A phenylalanine at the end of a helix, with a tyrosine beside it and a glutamate-rich loop just beyond, marks this site on an SMI1/KNR4 family protein from Myroides. The binder is a nanobody of 121 residues, numbered sequentially rather than by an antibody scheme. All the structures and binding outcomes here are computer predictions, and none has been measured.

Target sequence: MKEIKSINVALFDQAVEIMKQKFNMEKRPLTKTAEANFIRNFGEEIGTFFINHSYESGWRFGKNLFSQVAFLHGSNFSKYNKEIYKKGYYIIGSGLHDDLIILNLNTGTIGYIDSDLFYRSEKEYTVEELFKDTGLDLGTFYYRSVVEDDNFYGRASDL

Starting nanobody: QVQLQESGGGLVQPGGSLRLSCAASGRISDSIKASWFRQAPGKEREFVAVAIVSTGKTFYADSVQGRFTVSRDDAKNTVYLQMNSLKPEDTAVYYCAIRKAVEGGLLKDYWGQGTQVTVSS

A model of the two together, with the target as the first chain:
């Protein structure tokens, strides 16, 4: 049985410190209802991570957007994402060419879904078929995105 | 479970305009995307335009960029395609489609029956 990766919060926080050299990353408190939903849906550890990293906007770590957390709750638990969420695939940002950045709760890893296949192809897929896994936890992914910049992943076709 | 019906097609002169409508029996607001495709005689069906429901972003095939506009009215469960500066090469049957995530994580497409657009002098 493979172990589900935990978020490397220390590396994510280092990425935020680098970002703060250029940007004012002001926090945005979530409502109590939103906090409860993050805990219920992600569990204590991952849910607390999102609660603690709610900012006034989304932030682009190199090529890769970390979405504004306050809006993740609505978009991921809405009817149009419900079946994707049930499979453990959570949209948390976007890469180059609007590729979807996905947190896979089944593995604890970050990957991409190609936006052309997701939105423009008339071929039917499962989300599992489209998911391209980096193998990296969320914290390591965004840290490397900041420090490696142009040399890091930015879209599904890089994998 | 979702039924789509296109309307608004017809005969139009080059340079003219048409607005296509696509009425849906189910909610478009809980779909991944709403899109338009077209098929000319003897050709494969090709992508024309898409509206991404979650973000409101739109994308167009290069051949229609700047001339066509896709939009939605979620309250009326209707998708629109405004077609301006029409050319003979736009002659095709136009189909609307919506994509929903269904059980098993399948991205399921629902298609309309199509509406004919003919651009001819």
């Amino acid at each position: 049985m493979k172990e589900i990766k935990s978020i490397n919060v220390a590396l994510f926080d280092q990425a935020v410190e680098i970002m703060k050299q250029k940007f004012n990353m002001e926090k945005r408190p979530l409502t109590k209802t939103a906090e409860a939903n993050f805990i219920r849906n992600f569990g204590e550890e991952i849910g607390t991570f999102f609660i603690n990293h709610s900012y006034e906007s989304g932030w682009r770590f190199g090529k890769n957007l970390f979405s504004q957390v306050a809006f993740l709750h609505g978009s991921n638990f809405s009817k149009y994402n419900k079946e994707i969420y049930k499979k453990g695939y959570y949209i948390i940002g976007s890469g180059l060419h609007d590729d979807l950045i996905i947190l896979n709760l089944n593995t604890g890893t970050i990957g991409y879904i190609d936006s052309d296949l997701f939105y423009r192809s008339e071929k039917e897929y499962t989300v599992e078929e489209l998911f391209k896994d980096t193998g990296l936890d969320l914290g390591t992914f965004y840290y490397r995105s900041v420090v490696e910049d142009d040399n890091f992943y930015g879209r599904a076709s890089d994998l | 479970q979702v039924q789509l019906q296109e309307s608004g097609g017809g005969l139009v002169q080059p340079g003219g305009s048409l607005r296509l409508s696509c009425a849906a029996s189910g909610r478009i607001s809980d779909s991944i995307k709403a899109s338009w495709f077209r098929q000319a005689p003897g050709k494969e069906r090709e992508f024309v335009a898409v509206a991404i429901v979650s973000t409101g972003k739109t994308f167009y095939a290069d051949s229609v960029q700047g001339r066509f506009t896709v939009s939605r009215d979620d309250a009326k469960n209707t998708v629109y395609l405004q077609m301006n500066s029409l050319k003979p090469e736009d002659t095709a049957v136009y189909y609307c489609a919506i994509r929903k995530a269904v059980e098993g994580g399948l991205l399921k497409d629902y298609w309309g029956q199509g509406t004919q657009v003919t651009v001819s002098s």

Every substitution is made in the nanobody, and each mutant is built on the best design so far and compared with it.

Q: In CDR3, D109 lies against target E124 and hydrogen-bonds to it through the backbone. Estimate whether D109→N improves, impairs or maintains binding.

A: It is predicted to improve binding, and N109 is carried forward. The asparagine keeps the contacts with E124 and adds a hydrogen bond to the backbone of target E122. An amide of similar size probably helps both by removing a negative charge next to a glutamate and by supplying a hydrogen-bond donor.

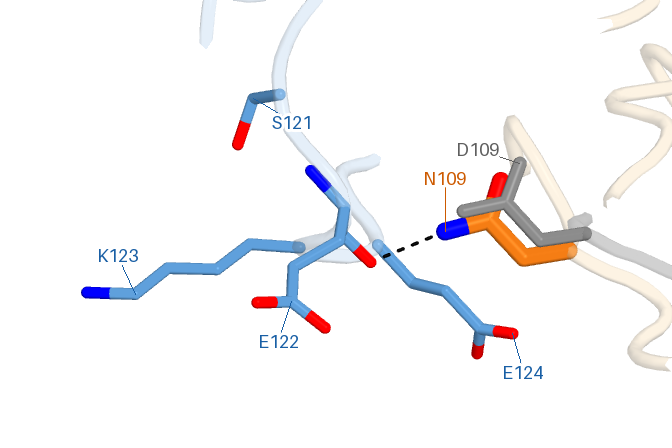
D109→N beside target S121, E122, K123 and E124, with the old side chain in gray, the new one in orange and target residues in blue. The close-ups each come from a single predicted structure, whose polar contacts are dashed; the text follows the consensus of the predictions, so the two can differ.

Q: L107, in CDR3, rests on target F118 and Y125, and its backbone pairs with that of Y125. If we make L107→V, do we gain, keep or lose affinity?

A: Predicted affinity falls sharply. No reliable bound arrangement emerges, so there are no new contacts to inspect. Valine is shorter and branches closer to the backbone, and may fit the aromatic rings poorly.

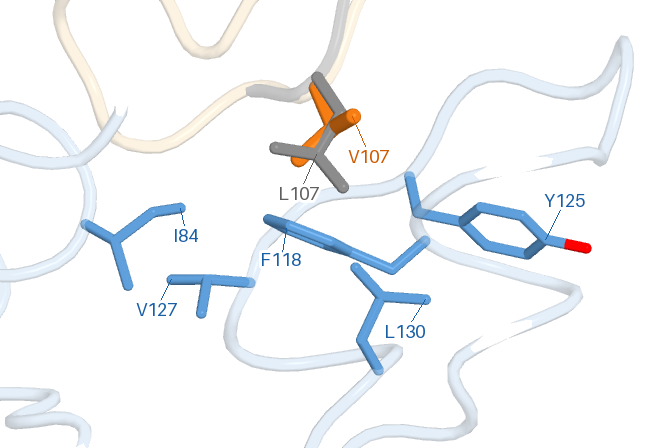
L107→V among target I84, F118, Y125, V127 and L130.

Q: G104, in CDR3, only grazes target K87 and T126. Classify the effect of G104→A on affinity: enhancing, neutral or detrimental?

A: Detrimental, by prediction. Alanine brushes the same residues and also target E128, which does little to explain the loss. The loop may need a backbone shape that comes more easily to glycine.

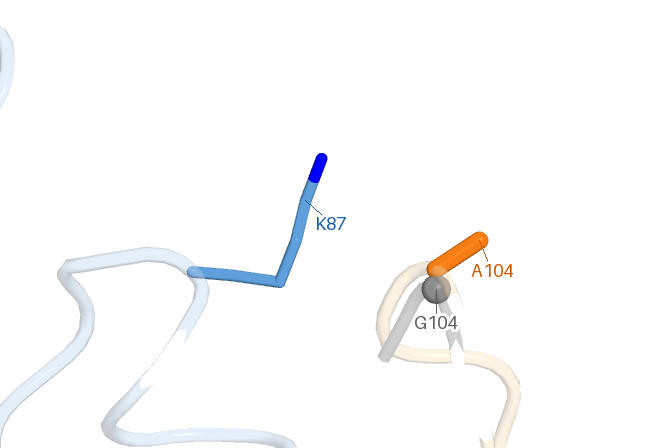
G104→A near target K87.

Q: G105, in CDR3, shares a backbone hydrogen bond with target V127. How does G105→Y compare with the best design so far?

A: Its computed affinity falls far short, and the nanobody cannot be placed on the target with confidence. Pairing backbones brings the chains close together, so a bulky ring may have nowhere to go.

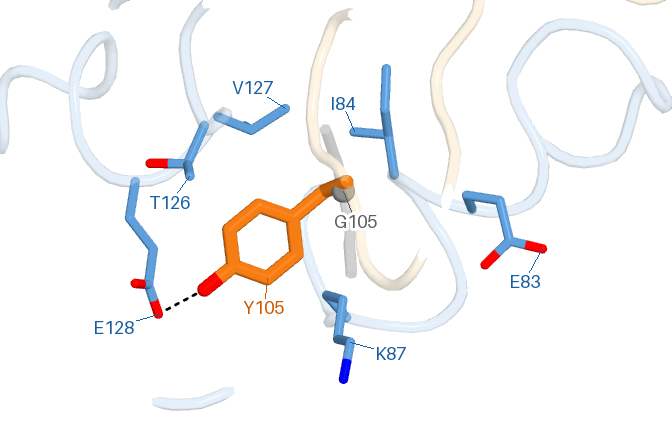
G105→Y with target E83, I84, K87, T126, V127 and E128.

Q: L106, in CDR3, makes only light contact with target E124, Y125 and T126. After L106→H, does the nanobody bind more or less avidly?

A: Apparently neither; modelled binding is about the same, and the substitution is not kept. Histidine settles against target T126, suggesting that this position has room for a polar ring but gains little from it.

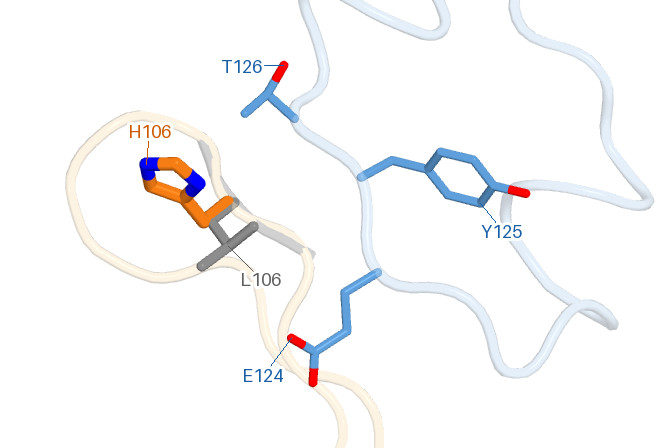
L106→H alongside target E124, Y125 and T126.

Q: Return to G105 and its backbone bond with target V127. Is G105→K likely to improve, impair or maintain binding?

A: It is expected to impair binding severely, again without a dependable structure for the complex. A flexible, charged chain fares as poorly as an aromatic ring, which points to a need for glycine's small size or backbone freedom.

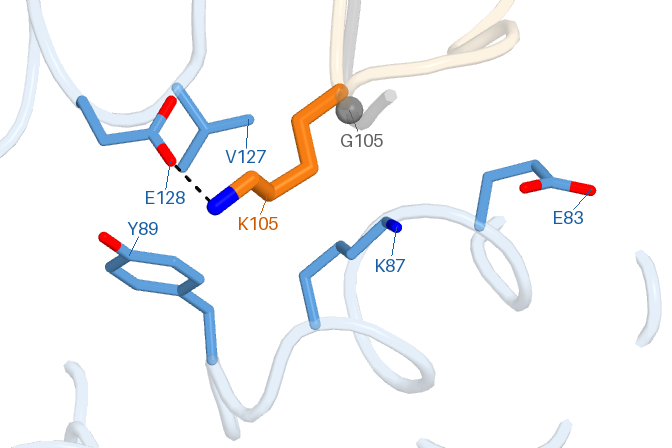
G105→K with target E83, K87, Y89, V127 and E128.

Q: S31, in CDR1, just reaches target Y80. If we make S31→R, what happens to affinity?

A: Predicted affinity falls. Arginine engages Y80 no more than serine does. Elsewhere, nanobody R27 comes close to target K79, and nanobody K33 loses a hydrogen bond to the backbone of target S121. More positive charge near a target lysine may be unfavorable, but the contacts at position 31 do not settle the cause.

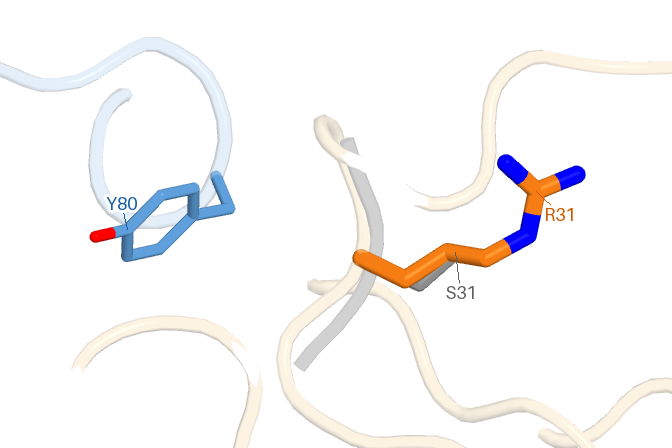
S31→R next to target Y80.

Q: R99, in CDR3, hydrogen-bonds to the backbone of target L117, F118, S121 and K123. Is R99→K enhancing, neutral or detrimental?

A: Strongly detrimental to computed affinity. Lysine lies against F118 but keeps only the bond to S121. Among other shifts, nanobody K33 loses its own bond to S121, and N109 loses its packing against target E124. Since the charge is unchanged, the likely cause is geometry: arginine's broad guanidinium group can reach several carbonyl oxygens at the end of a helix, a spread that lysine's amine cannot cover.

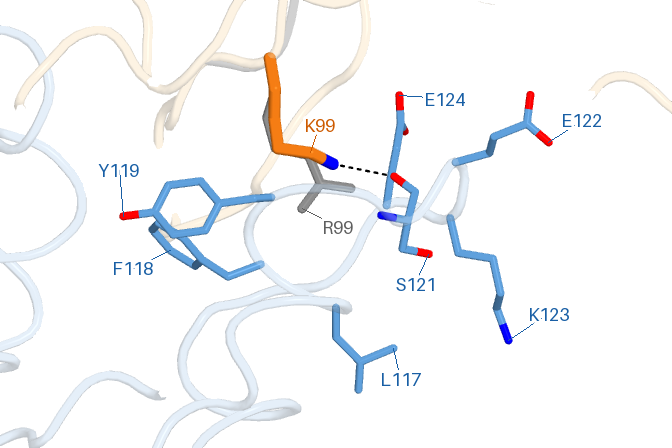
R99→K with target L117, F118, Y119 and S121 through E124.

Q: L107 sits against target F118 and Y125 and pairs with the Y125 backbone. Where does L107→I stand relative to the best design so far?

A: Far below it in predicted affinity. Isoleucine retains the F118 contact and the backbone bond but no longer packs against Y125. Nearby contacts also rearrange: nanobody K108 replaces N109 against target E124, and W111 comes away from target E122. Isoleucine has leucine's size but branches early like valine, so shape appears to matter beyond hydrophobicity.

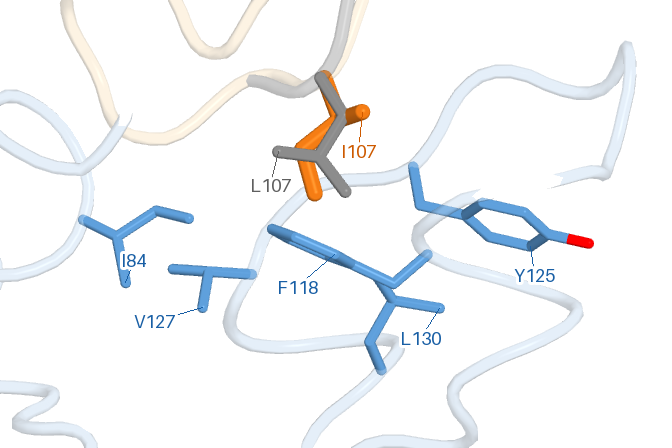
L107→I among target I84, F118, Y125, V127 and L130.

Q: I32, in CDR1, leans on target F118 and Y119. After I32→T, is binding more or less avid?

A: Less avid, the prediction suggests. Threonine touches F118 but not Y119. Nanobody R99 also loses its bond to the backbone of target L117, and N109 its packing on E124. A smaller, more polar side chain probably covers this aromatic pair less well.

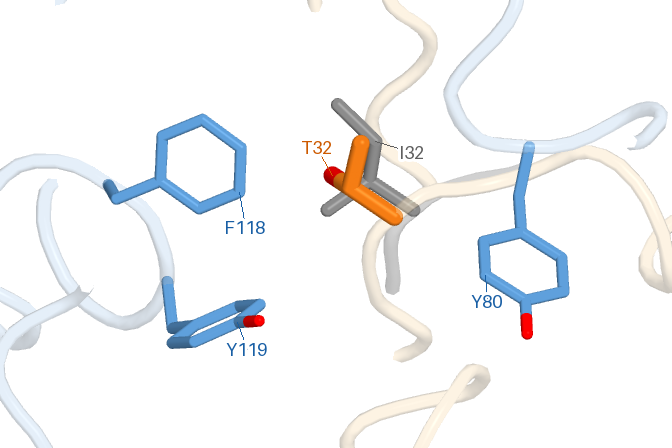
I32→T facing target Y80, F118 and Y119.

Q: L106 skims target E124, Y125 and T126. Estimate whether L106→F improves, impairs or maintains binding.

A: It is predicted to improve binding, and F106 joins N109 in the best design so far. Phenylalanine turns glancing contact into close packing against E124 and Y125. Its flat ring, larger and less polar than histidine's, probably covers this stretch of target loop better than either histidine or leucine.

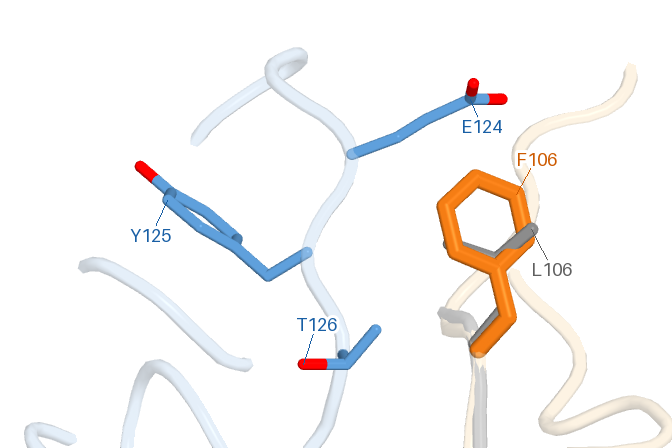
L106→F alongside target E124, Y125 and T126.

Q: With F106 next door, L107 still contacts target F118 and Y125 and bonds to the Y125 backbone. If we make L107→Y, does affinity rise, hold or fall?

A: Modelled affinity falls steeply, and no trustworthy binding mode is found. Tyrosine may be too long and rigid for this hydrophobic recess. With valine and isoleucine also costly, the space seems closely matched to leucine.

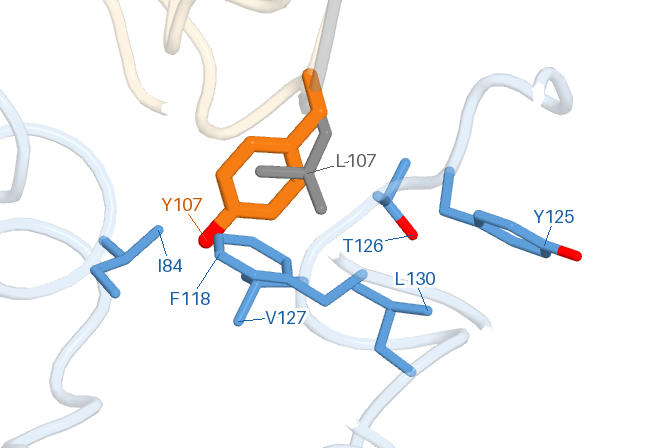
L107→Y among target I84, F118, Y125, T126, V127 and L130.

Q: G104 now lies at the fringe of target E83 and K87. Classify G104→L as enhancing, neutral or detrimental.

A: Highly detrimental to predicted binding. Leucine adds only a faint contact with target E128, so the contacts again leave the loss unexplained. Taken with alanine, it suggests that this bend in CDR3 depends on glycine's flexibility.

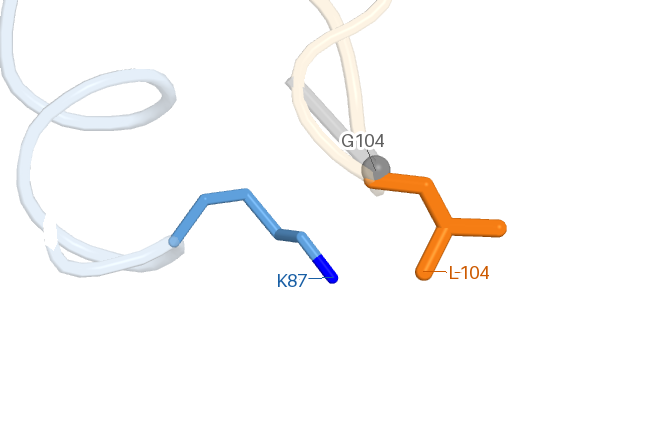
G104→L near target K87.

Q: K33, in CDR1, rests against target Y119 and hydrogen-bonds to the backbone of Y119 and S121. How does K33→A compare with the best design so far?

A: It comes out ahead in computed affinity, and A33 is carried forward. Alanine gives up the hydrogen bonds but stays against Y119. Meanwhile nanobody R99 gains packing on target F118 and Y119, and V50 on target R120. Removing a long, positive side chain may let the neighboring arginine settle more closely, and lysine's bonds may not have repaid the cost of taking its charge out of water.

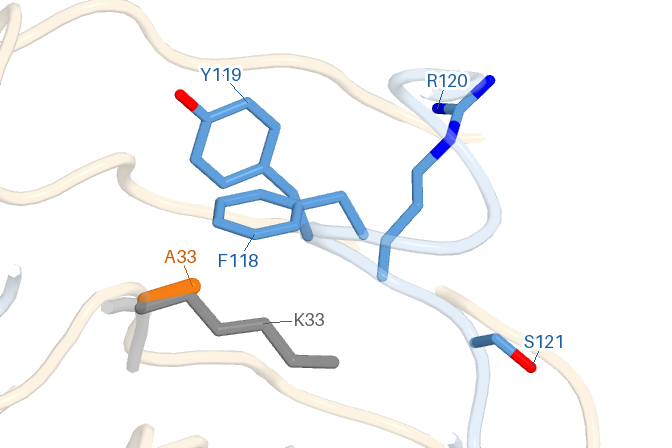
K33→A with target F118, Y119, R120 and S121.

Q: E103, in CDR3, has only marginal contact with target E83. After E103→K, does the nanobody bind more or less avidly?

A: Neither, it seems; predicted binding is about unchanged, and E103 stays. Lysine is just as marginal a partner for E83. Reversing the charge probably matters little because the side chain remains mostly in solvent.

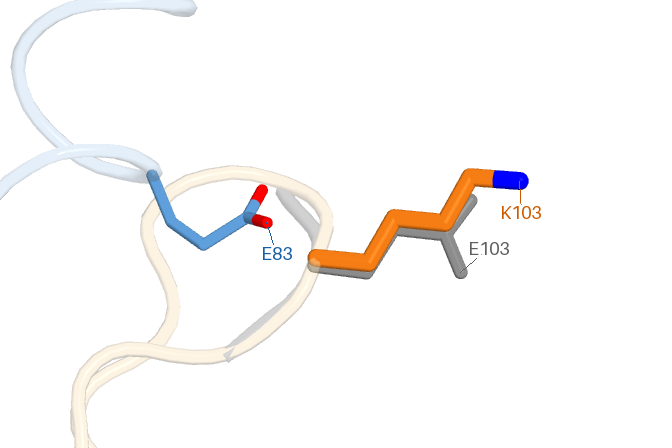
E103→K near target E83.

Q: R99 now lies against target F118 and Y119 while bonding to the backbone of L117, F118, S121 and K123. Would you expect R99→F to improve, impair or maintain binding?

A: It is predicted to impair binding greatly, leaving the complex too uncertain to interpret. Phenylalanine might suit aromatic neighbors, but its ring cannot donate those hydrogen bonds. As with lysine, losing arginine's hold on the target backbone is the likely cause.

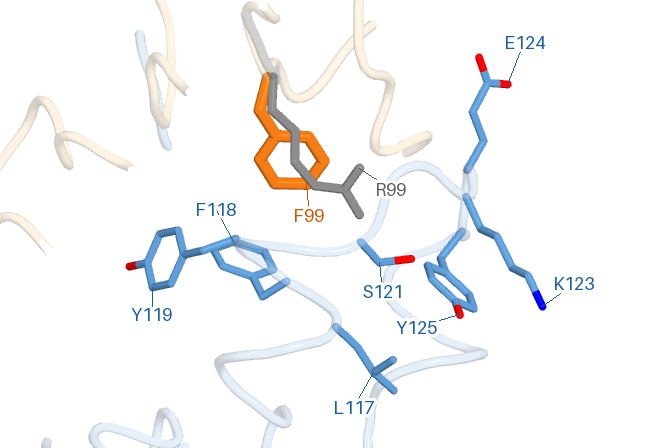
R99→F with target L117, F118, Y119, S121, K123, E124 and Y125.

The best design overall is D109→N + L106→F + K33→A. It is predicted to bind far better than the starting nanobody, and its interface is modelled with confidence.

Final sequence: QVQLQESGGGLVQPGGSLRLSCAASGRISDSIAASWFRQAPGKEREFVAVAIVSTGKTFYADSVQGRFTVSRDDAKNTVYLQMNSLKPEDTAVYYCAIRKAVEGGFLKNYWGQGTQVTVSS

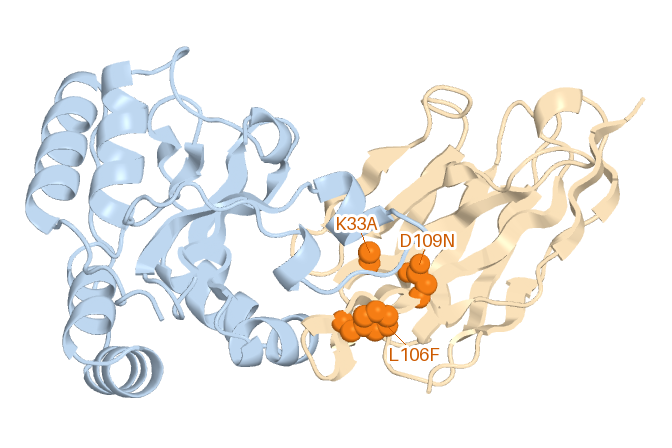
The whole final complex, with the target in pale blue, the nanobody in pale orange and the side chains of A33, F106 and N109 as orange spheres.

Against this target, the predictions favor a binder anchored by CDR3. That means arginine at 99 to bond with the target backbone around F118, leucine at 107 to fit against target F118, Y125 and V127, and glycines at 104 and 105, where the loop approaches V127. Along the target's acidic loop, they favor phenylalanine at binder position 106 and neutral asparagine over aspartate at 109. In CDR1, they favor hydrophobic isoleucine at 32 and small alanine at 33, facing target F118 and Y119.

Other contacts in the final model are untested by substitution. Nanobody R45 and K57 form salt bridges with target E122 and D98 respectively, F37 and W111 flank target E122, F47 and V50 meet target R120, and CDR2 also covers target Y80 and Y119.

The predictions argue against adding side chains at the CDR3 glycines, placing arginine at 31 or threonine at 32, and replacing R99 or L107, even with their closest chemical relatives.